# Substitutions in a minibinder against ribonuclease VapC

The target was the bacterial ribonuclease VapC.

Target sequence: MSTLTIVDTDILIDAARQVSAVVHCLDEIEQGSALAVSVVTQMELFVGCRNQAELRYTERFLQRFHVLKLNEPISDAAVELLRRYRLSHGLAIPDALIAATAIVLDQPLISKNQRDYRFISRLQLLPYP

Starting binder sequence: MSEKKRRRIEGARTQVEKLYRYFKKKLSTSSLKQLAYARLHAKWLLKEAENDEDGDFTEEAVELAKKLYDMVDRRYREVKRAQ

Computed backbone of the complex, before any changes:
């Protein structure tokens, strides 16, 4: 079974804002696996910061997660995902990179936007309540 | 039925089938912690499938999600009792 669960940006935004249902979901997941995020998610959170205080909070919040960096296999996989799914399903670059990270590392992804990922055949997508 | 709807139905069915095969393959060698993880996600999948207002999950997909949850839950309880 997997040792990491990769958490998508949409869930992480709500968790950082202390949405209680989301915090509870992450606590339950963490009982059975370590939590991870793509570096793409880290970048998206940083882009959303309006000042140094928010950036410092975000960095502290992310200490709970393994931040998964991009590499050559992941970038190659993301290009292939876009080649296959961009025209048919509108797959976006951030989603392609996040899905490619999960595929290459053979770890599951969880996201609020289930329909954004379900069509990717090689991706292990976990349900989200 | 539209092409977009057909793609959503195929996606949901594929998700359930992949999760079923994945957990079934690992079931006999999983620790209690791993079974608790599998049980949590099987329960969430079943809840999503049963509460599916958009009709993305067919009756067959819902039944497979139920089968997955029952299978994992049964194994979880067996391993838990053995401790």
């Amino acid at each position: 079974m997997s040792t990491l669960t990769i958490v998508d940006t949409d869930i992480l935004i709500d968790a950082a804002r202390q949405v209680s249902a989301v915090v509870h979901c992450l606590d339950e997941i963490e009982q059975g696996s370590a939590l991870a995020v793509s570096v793409v998610t880290q970048m998206e959170l940083f882009v959303g910061c309006r000042n140094q205080a928010e950036l410092r909070y975000t960095e502290r919040f992310l200490q709970r997660f393994h931040v998964l960096k991009l590499n050559e296999p992941i970038s190659d996989a993301a290009v292939e995902l876009l080649r296959r799914y961009r025209l048919s399903h509108g797959l976006a670059i951030p989603d392609a990179l996040i899905a490619a990270t999960a595929i290459v590392l053979d770890q599951p992804l969880i996201s609020k936007n289930q329909r954004d990922y379900r069509f990717i055949s090689r991706l292990q997508l976990l349900p989200y309540p | 039925m539209s092409e977009k709807k057909r793609r959503r139905i195929e996606g949901a069915r594929t998700q359930v089938e992949k999760l079923y095969r994945y957990f079934k393959k690992k079931l006999s060698t999983s620790s209690l912690k791993q079974l608790a993880y599998a049980r949590l996600h099987a329960k969430w999948l079943l809840k999503e499938a049963e509460n599916d207002e958009d009709g993305d999950f067919t009756e067959e997909a819902v039944e497979l999600a139920k089968k997955l949850y029952d299978m994992v839950d049964r194994r979880y309880r067996e391993v838990k009792r053995a401790q």

All structures and binding effects described here were predicted by computation, not measured at the bench.

## Design 1: Tyr37Leu

In the predictions, Tyr37Leu seemed highly favorable to binding when placed in the starting design. Tyr37, on the binder's second helix, had hydrogen bonded to target Thr5 and rested against Gly32 and Ser33. Leucine gave up the hydrogen bond and settled against target Ile29 and Gly32.

The likely explanation was that this spot suited something smaller than an aromatic ring, and that a better fit outweighed the lost bond. Leu37 was carried forward.

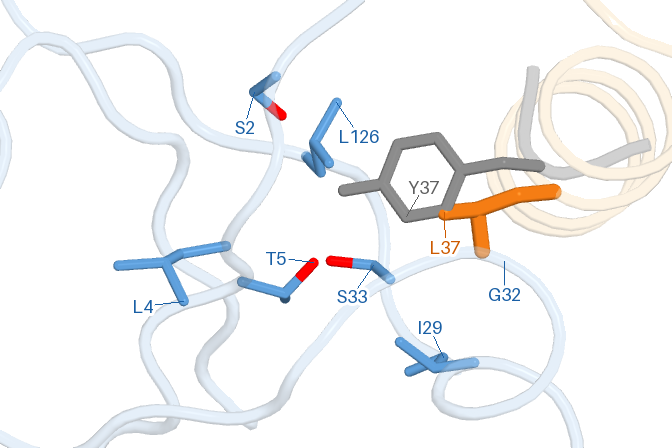
Tyr37Leu, with the old side chain in gray, the new one in orange, and target residues including Thr5, Ile29, Gly32 and Ser33 in blue. The close-ups each come from a single predicted structure, whose polar contacts are dashed; the text goes by what most predictions agree on, which may be fewer bonds.

## Design 2: Lys18Asn

Per the model, Lys18Asn probably enhanced recognition of the target over the best design so far. Lys18, on the binder's first helix, had hydrogen bonded to the backbone of target Ser121 and Leu123. Asparagine bonded to the backbone of Ile120 and Leu123 and also lay against Arg122 and Leu123. Its short amide, which can both donate and accept hydrogen bonds, may have matched this target loop better than a long, flexible lysine.

Nearby, binder Gln15 gained contact with target Leu125, binder Leu19 traded target Pro127 for Gln124 and Leu125, and binder Tyr22 and Phe23 left target Met1. Asn18 was kept.

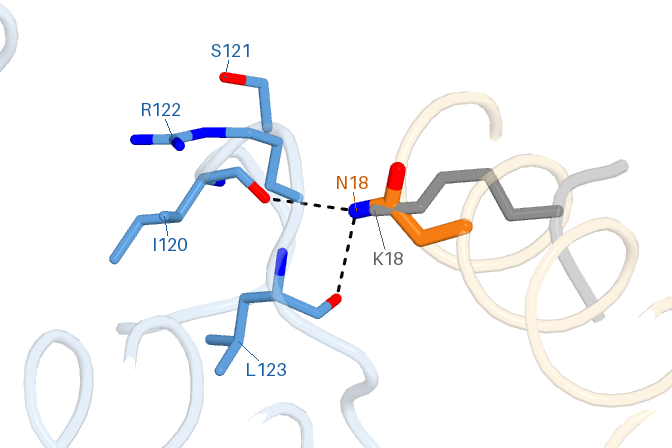
Lys18Asn beside target Ile120, Ser121, Arg122 and Leu123.

## Design 3: Asp56Trp

Asp56Trp in the binder, compared with the best design so far, produced much looser predicted binding. Asp56 sat in a binder loop and formed a salt bridge with target Arg115, which tryptophan only grazed. The salt bridge from binder Asp54 to Arg115 also disappeared, as did the contact between binder Phe57 and target Arg118. Replacing a small acid with a large ring apparently unsettled the whole loop, and Asp56 stayed.

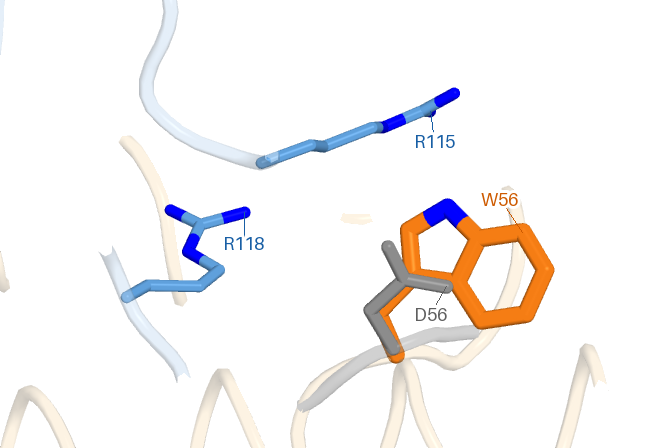
Asp56Trp with target Arg115 and Arg118.

## Design 4: Gln34Leu

Grafting Gln34Leu onto the best design so far greatly loosened its modelled grip on the target. Gln34, on the binder's second helix, had only brushed target Ser2, Thr3 and Gly32, and leucine kept just a faint contact with Gly32. Farther away, binder Phe57 lost its contact with target Arg118.

These modest changes did not readily explain so large a drop, although the position may have needed a polar side chain. Gln34 was retained.

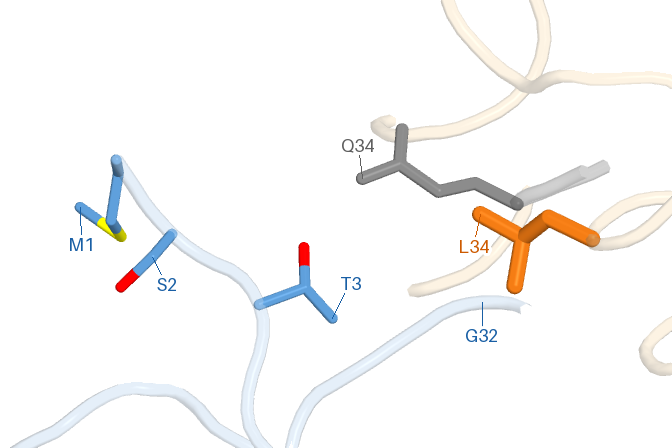
Gln34Leu near target Met1, Ser2, Thr3 and Gly32.

## Design 5: Phe57Trp

It seemed from the predictions that Phe57Trp, placed in the best design so far, was very unfavorable to binding. Phe57, in the binder loop, had lain against target Arg118. With tryptophan, the binder could not be placed reliably on the target, so there were no new contacts to interpret. Both rings can pair well with arginine, but perhaps the larger one did not fit. The substitution was dropped.

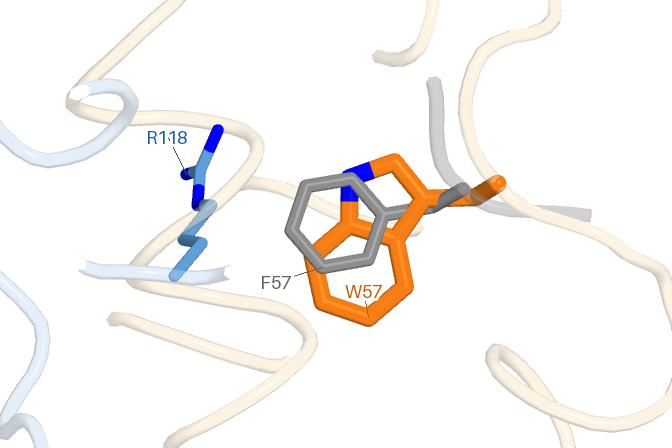
Phe57Trp laid onto the earlier design's pose, beside target Arg118.

## Design 6: Trp44Arg

According to the model, Trp44Arg probably improved recognition of the target relative to the best design so far. Trp44, on the binder's second helix, had contacted target Cys25, Pro127 and Pro129. Arginine lost Cys25, kept both prolines and added a salt bridge to target Glu28.

Its long carbon stem could apparently cover the prolines while its charged tip met an acid that tryptophan had left unpaired. Arg44 was carried forward with Leu37 and Asn18.

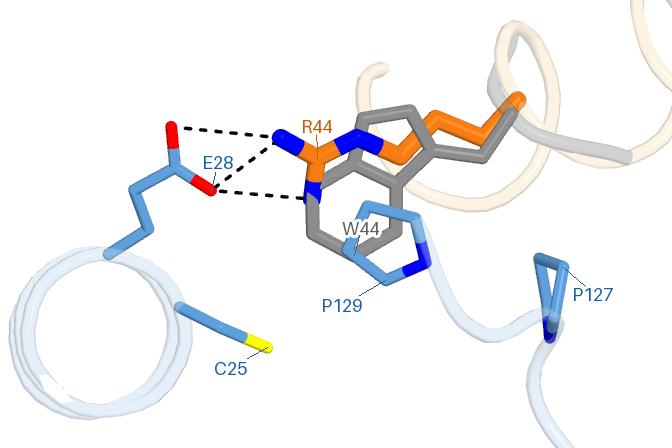
Trp44Arg among target Cys25, Glu28, Pro127 and Pro129.

## Design 7: Arg21Ile

Arg21Ile produced predicted binding equivalent to that of the best design so far. Neither side chain made a lasting contact with the target from this position on the binder's first helix, which probably explained why exchanging a charge for a branched hydrocarbon mattered so little. Arg21 stayed.

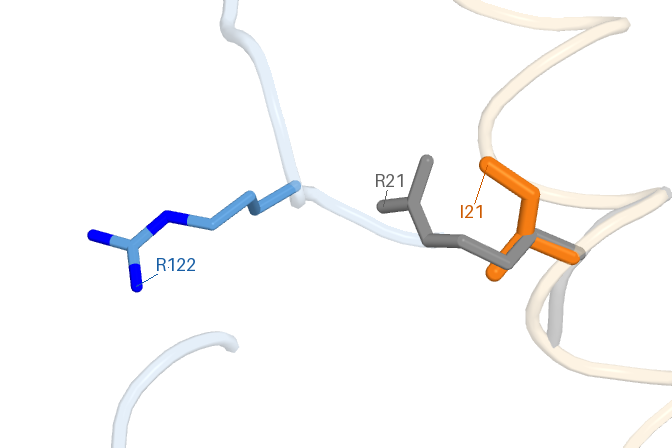
Arg21Ile shown with target Arg122.

## Design 8: Thr14Lys

Adding Thr14Lys to the best design so far left its computed grip about the same. Thr14, on the binder's first helix, had skimmed the target stretch from Arg118 to Ser121. Lysine instead brought its positive charge near target Arg84. Like charges tend to repel, but a flexible lysine may have eased that by turning toward solvent. It was not adopted.

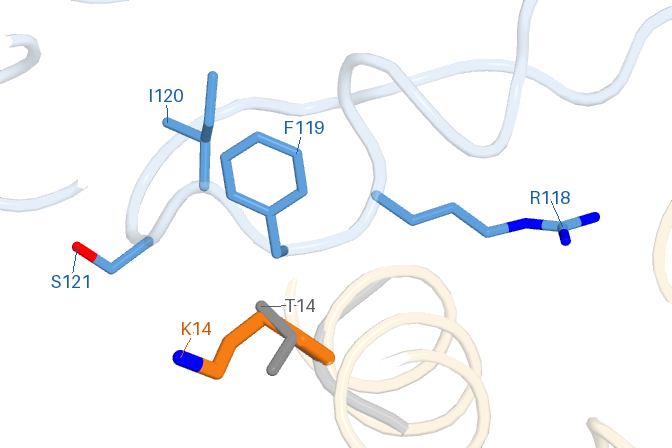
Thr14Lys alongside target Arg118, Phe119, Ile120 and Ser121.

## Design 9: Arg8Leu

Arg8Leu, placed in the best design so far, seemed inconsequential for predicted binding. Arg8, early in the binder's first helix, had leaned on target Arg115 despite their shared positive charge. Leucine preserved the contact and removed the charge. The repulsion may have been small to begin with, since binder Asp54 and Asp56 also paired with Arg115. Arg8 remained.

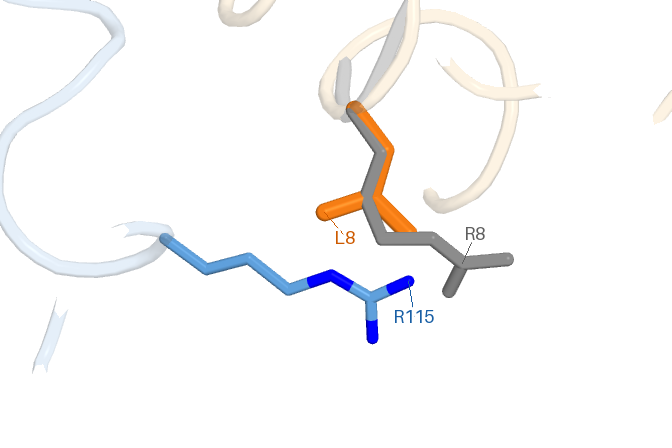
Arg8Leu next to target Arg115.

## Design 10: Gln15Glu

Per the model, Gln15Glu probably impaired recognition severely compared with the best design so far. Gln15, on the binder's first helix, had hydrogen bonded to target Gln114, Arg118 and the backbone of Leu125, while nestling against the latter two residues. The glutamate variant gave no dependable bound arrangement.

An acid near an arginine can look attractive, but glutamate lacks the amide group that lets glutamine donate hydrogen bonds. Losing that donor plausibly broke the network even though the shape hardly changed. Gln15 was kept.

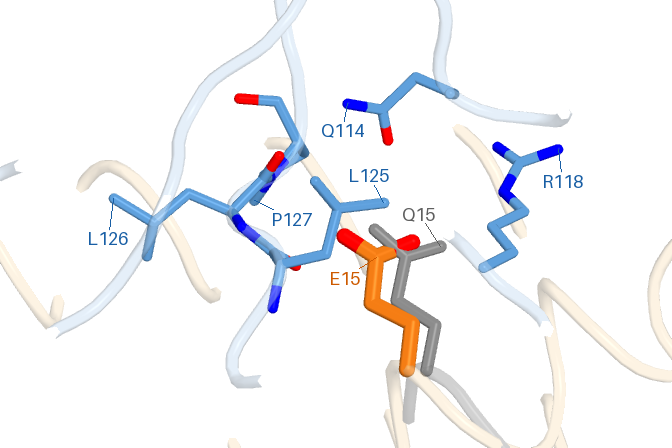
Gln15Glu laid onto the earlier design's pose, with target Gln114, Arg118 and Leu125.

## Design 11: Gln34Glu

Compared with the best design so far, Gln34Glu gave essentially equivalent predicted binding. In that design, binder Gln34 hydrogen bonded to target Thr3. Glutamate bonded to the backbone of Thr3, and binder Leu37 lost its contact with target Ser33.

Taken with Gln34Leu, this suggested that position 34 needed polarity more than an amide in particular. The same exchange that cost so much at position 15 was tolerated here, but without a gain, Gln34 stayed.

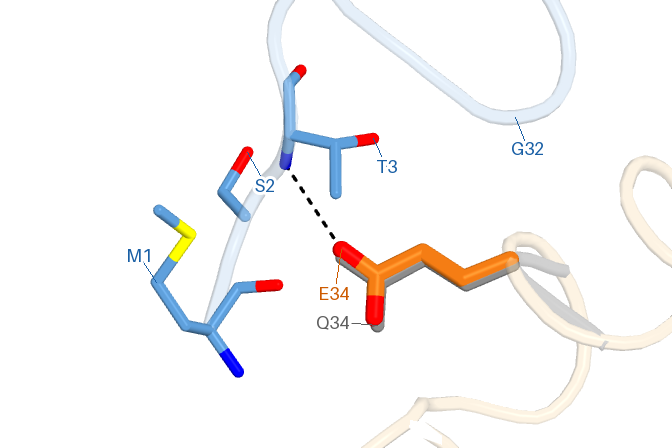
Gln34Glu near target Met1, Ser2, Thr3 and Gly32.

## Design 12: Tyr22Phe

Grafting Tyr22Phe onto the best design so far left its predicted hold on the target largely unchanged. Tyr22, on the binder's first helix, had rested on target Asp106, Pro108 and Gln124. Phenylalanine kept all three and added Ser2, so the hydroxyl appeared dispensable.

Binder Phe23 and Lys26 also gained contact with target Met1, and binder Ser30 hydrogen bonded to its backbone. These additions brought no evident benefit, perhaps because chain ends tend to be mobile. Tyr22 was retained.

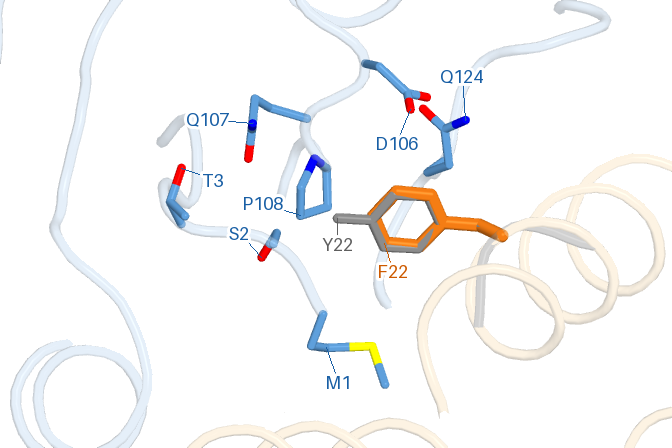
Tyr22Phe with target Met1, Ser2, Asp106, Pro108 and Gln124.

## Design 13: Phe57Arg

Phe57Arg appeared strongly unfavorable to predicted binding when placed in the best design so far. It removed the binder loop's ring from target Arg118, and no trustworthy complex emerged. A positive charge facing that arginine could have been repelled. Since neutral tryptophan also fared badly, though, the broader inference was that the site depended on phenylalanine's size and shape. Phe57 stayed.

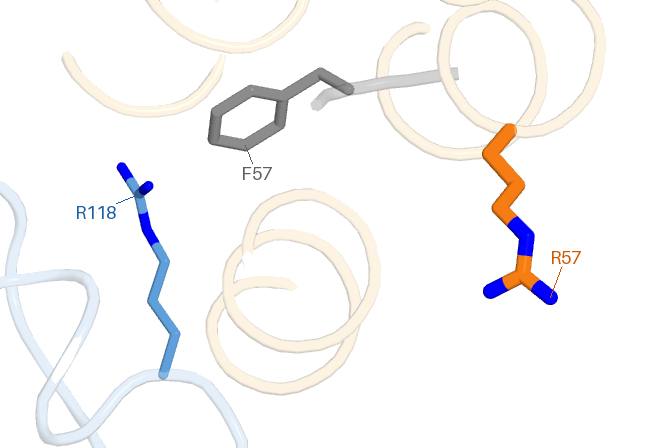
Phe57Arg laid onto the earlier design's pose, beside target Arg118.

## Design 14: Leu37Thr

The model indicated that Leu37Thr probably left recognition intact relative to the best design so far. Binder Leu37 had touched target Ile29, Gly32 and Ser33, whereas threonine sat against Gly32 alone and hydrogen bonded to its backbone.

Because a small polar residue did about as well as leucine, the earlier gain here probably owed more to removing tyrosine's bulk than to leucine's hydrophobicity. Leu37 remained.

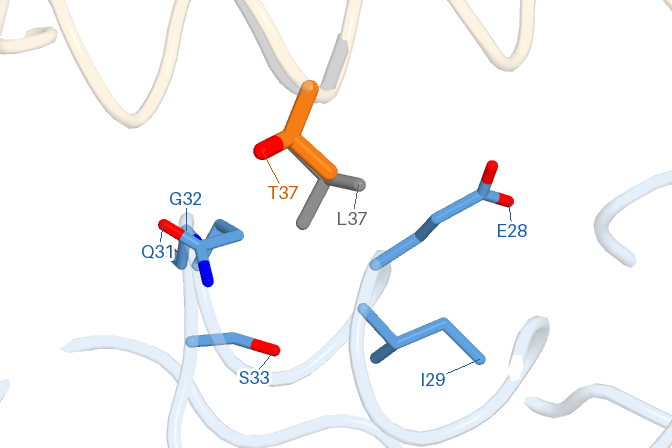
Leu37Thr facing target Ile29, Gly32 and Ser33.

## Design 15: Leu45Ile

Leu45Ile in the binder produced much the same computed binding as the best design so far. Both isomers, on the second helix, lay against target Pro127, so this hydrophobic contact seemed indifferent to where the side chain branched. Leu45 was kept.

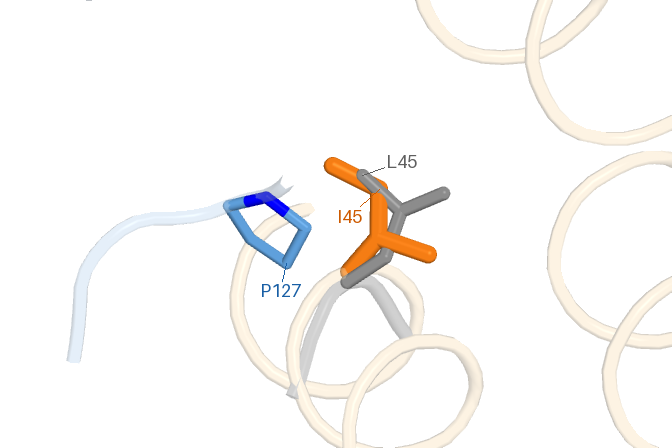
Leu45Ile next to target Pro127.

## Design 16: Lys25Arg

Introducing Lys25Arg into the best design so far made little difference to its modelled grip. Lys25, on the binder's first helix, had formed a salt bridge with target Asp106, and arginine did likewise. Binder Lys26 also gained a bridge to Asp106, but a second partner for an already paired acid may have had little to add. Lys25 stayed.

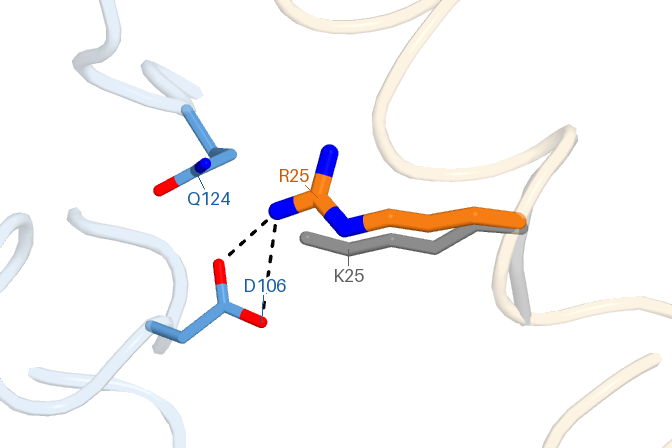
Lys25Arg with target Asp106 and Gln124.

## Design 17: Arg44Lys

It seemed that Arg44Lys, in the best design so far, was of little consequence for predicted binding. Like binder Arg44, lysine formed a salt bridge with target Glu28 and lay across Pro127 and Pro129, and it added a hydrogen bond to the backbone of Pro129. This supported the idea that a long stem with a positive tip was the useful feature, whichever residue supplied it. Arg44 was retained.

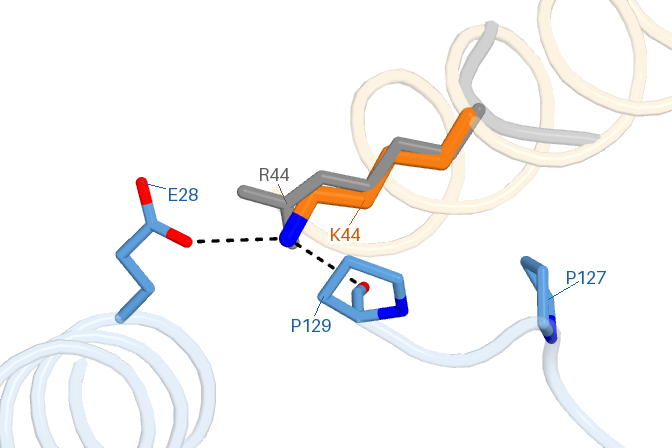
Arg44Lys among target Glu28, Pro127 and Pro129.

## Design 18: Asp54Gln

Per the model, Asp54Gln probably left recognition on a par with the best design so far. Asp54, in the binder loop, had formed a salt bridge with target Arg115, while glutamine made only a glancing contact. Binder Asp56 may have been enough to satisfy that arginine, which would also fit the heavy cost of Asp56Trp. The substitution was not carried forward.

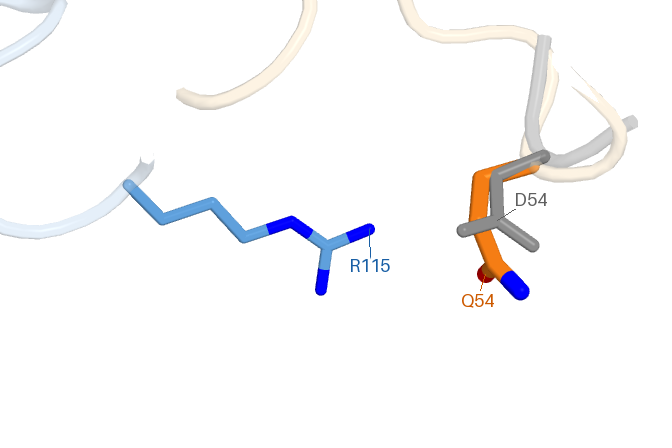
Asp54Gln beside target Arg115.

## The best design overall

The best design was Lys18Asn + Tyr37Leu + Trp44Arg. It was predicted to bind far better than the starting design, and its interface was modelled with confidence.

Final binder sequence: MSEKKRRRIEGARTQVENLYRYFKKKLSTSSLKQLALARLHAKRLLKEAENDEDGDFTEEAVELAKKLYDMVDRRYREVKRAQ

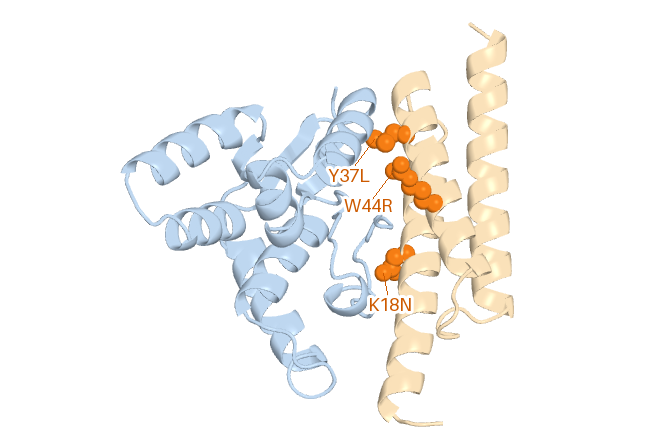
The whole final complex, with the target in pale blue, the binder in pale orange, and the side chains from Lys18Asn + Tyr37Leu + Trp44Arg as orange spheres.

## What this target wants from a binder

On the binder's first helix, the predictions favored neutral amides that could hydrogen bond to the target backbone between Ile120 and Leu125: glutamine at position 15 and asparagine at 18. In the binder loop, they favored Asp56 opposite target Arg115 and Phe57 against target Arg118.

On the second helix, they favored a polar glutamine or glutamate at 34, a compact leucine or threonine at 37 beside target Gly32, and arginine or lysine at 44 to cover target Pro127 and Pro129 while reaching Glu28. Binder positions 22, 25 and 45 accepted conservative substitutions, and 8, 14, 21 and 54 each tolerated the one change tried.

The choices to avoid, according to the predictions, were glutamate at 15, leucine at 34, tyrosine at 37, tryptophan at 56, and tryptophan or arginine at 57. Overall, they favored side chains matched to each site in size, charge and hydrogen bonding, and extra contacts alone did not ensure better predicted binding.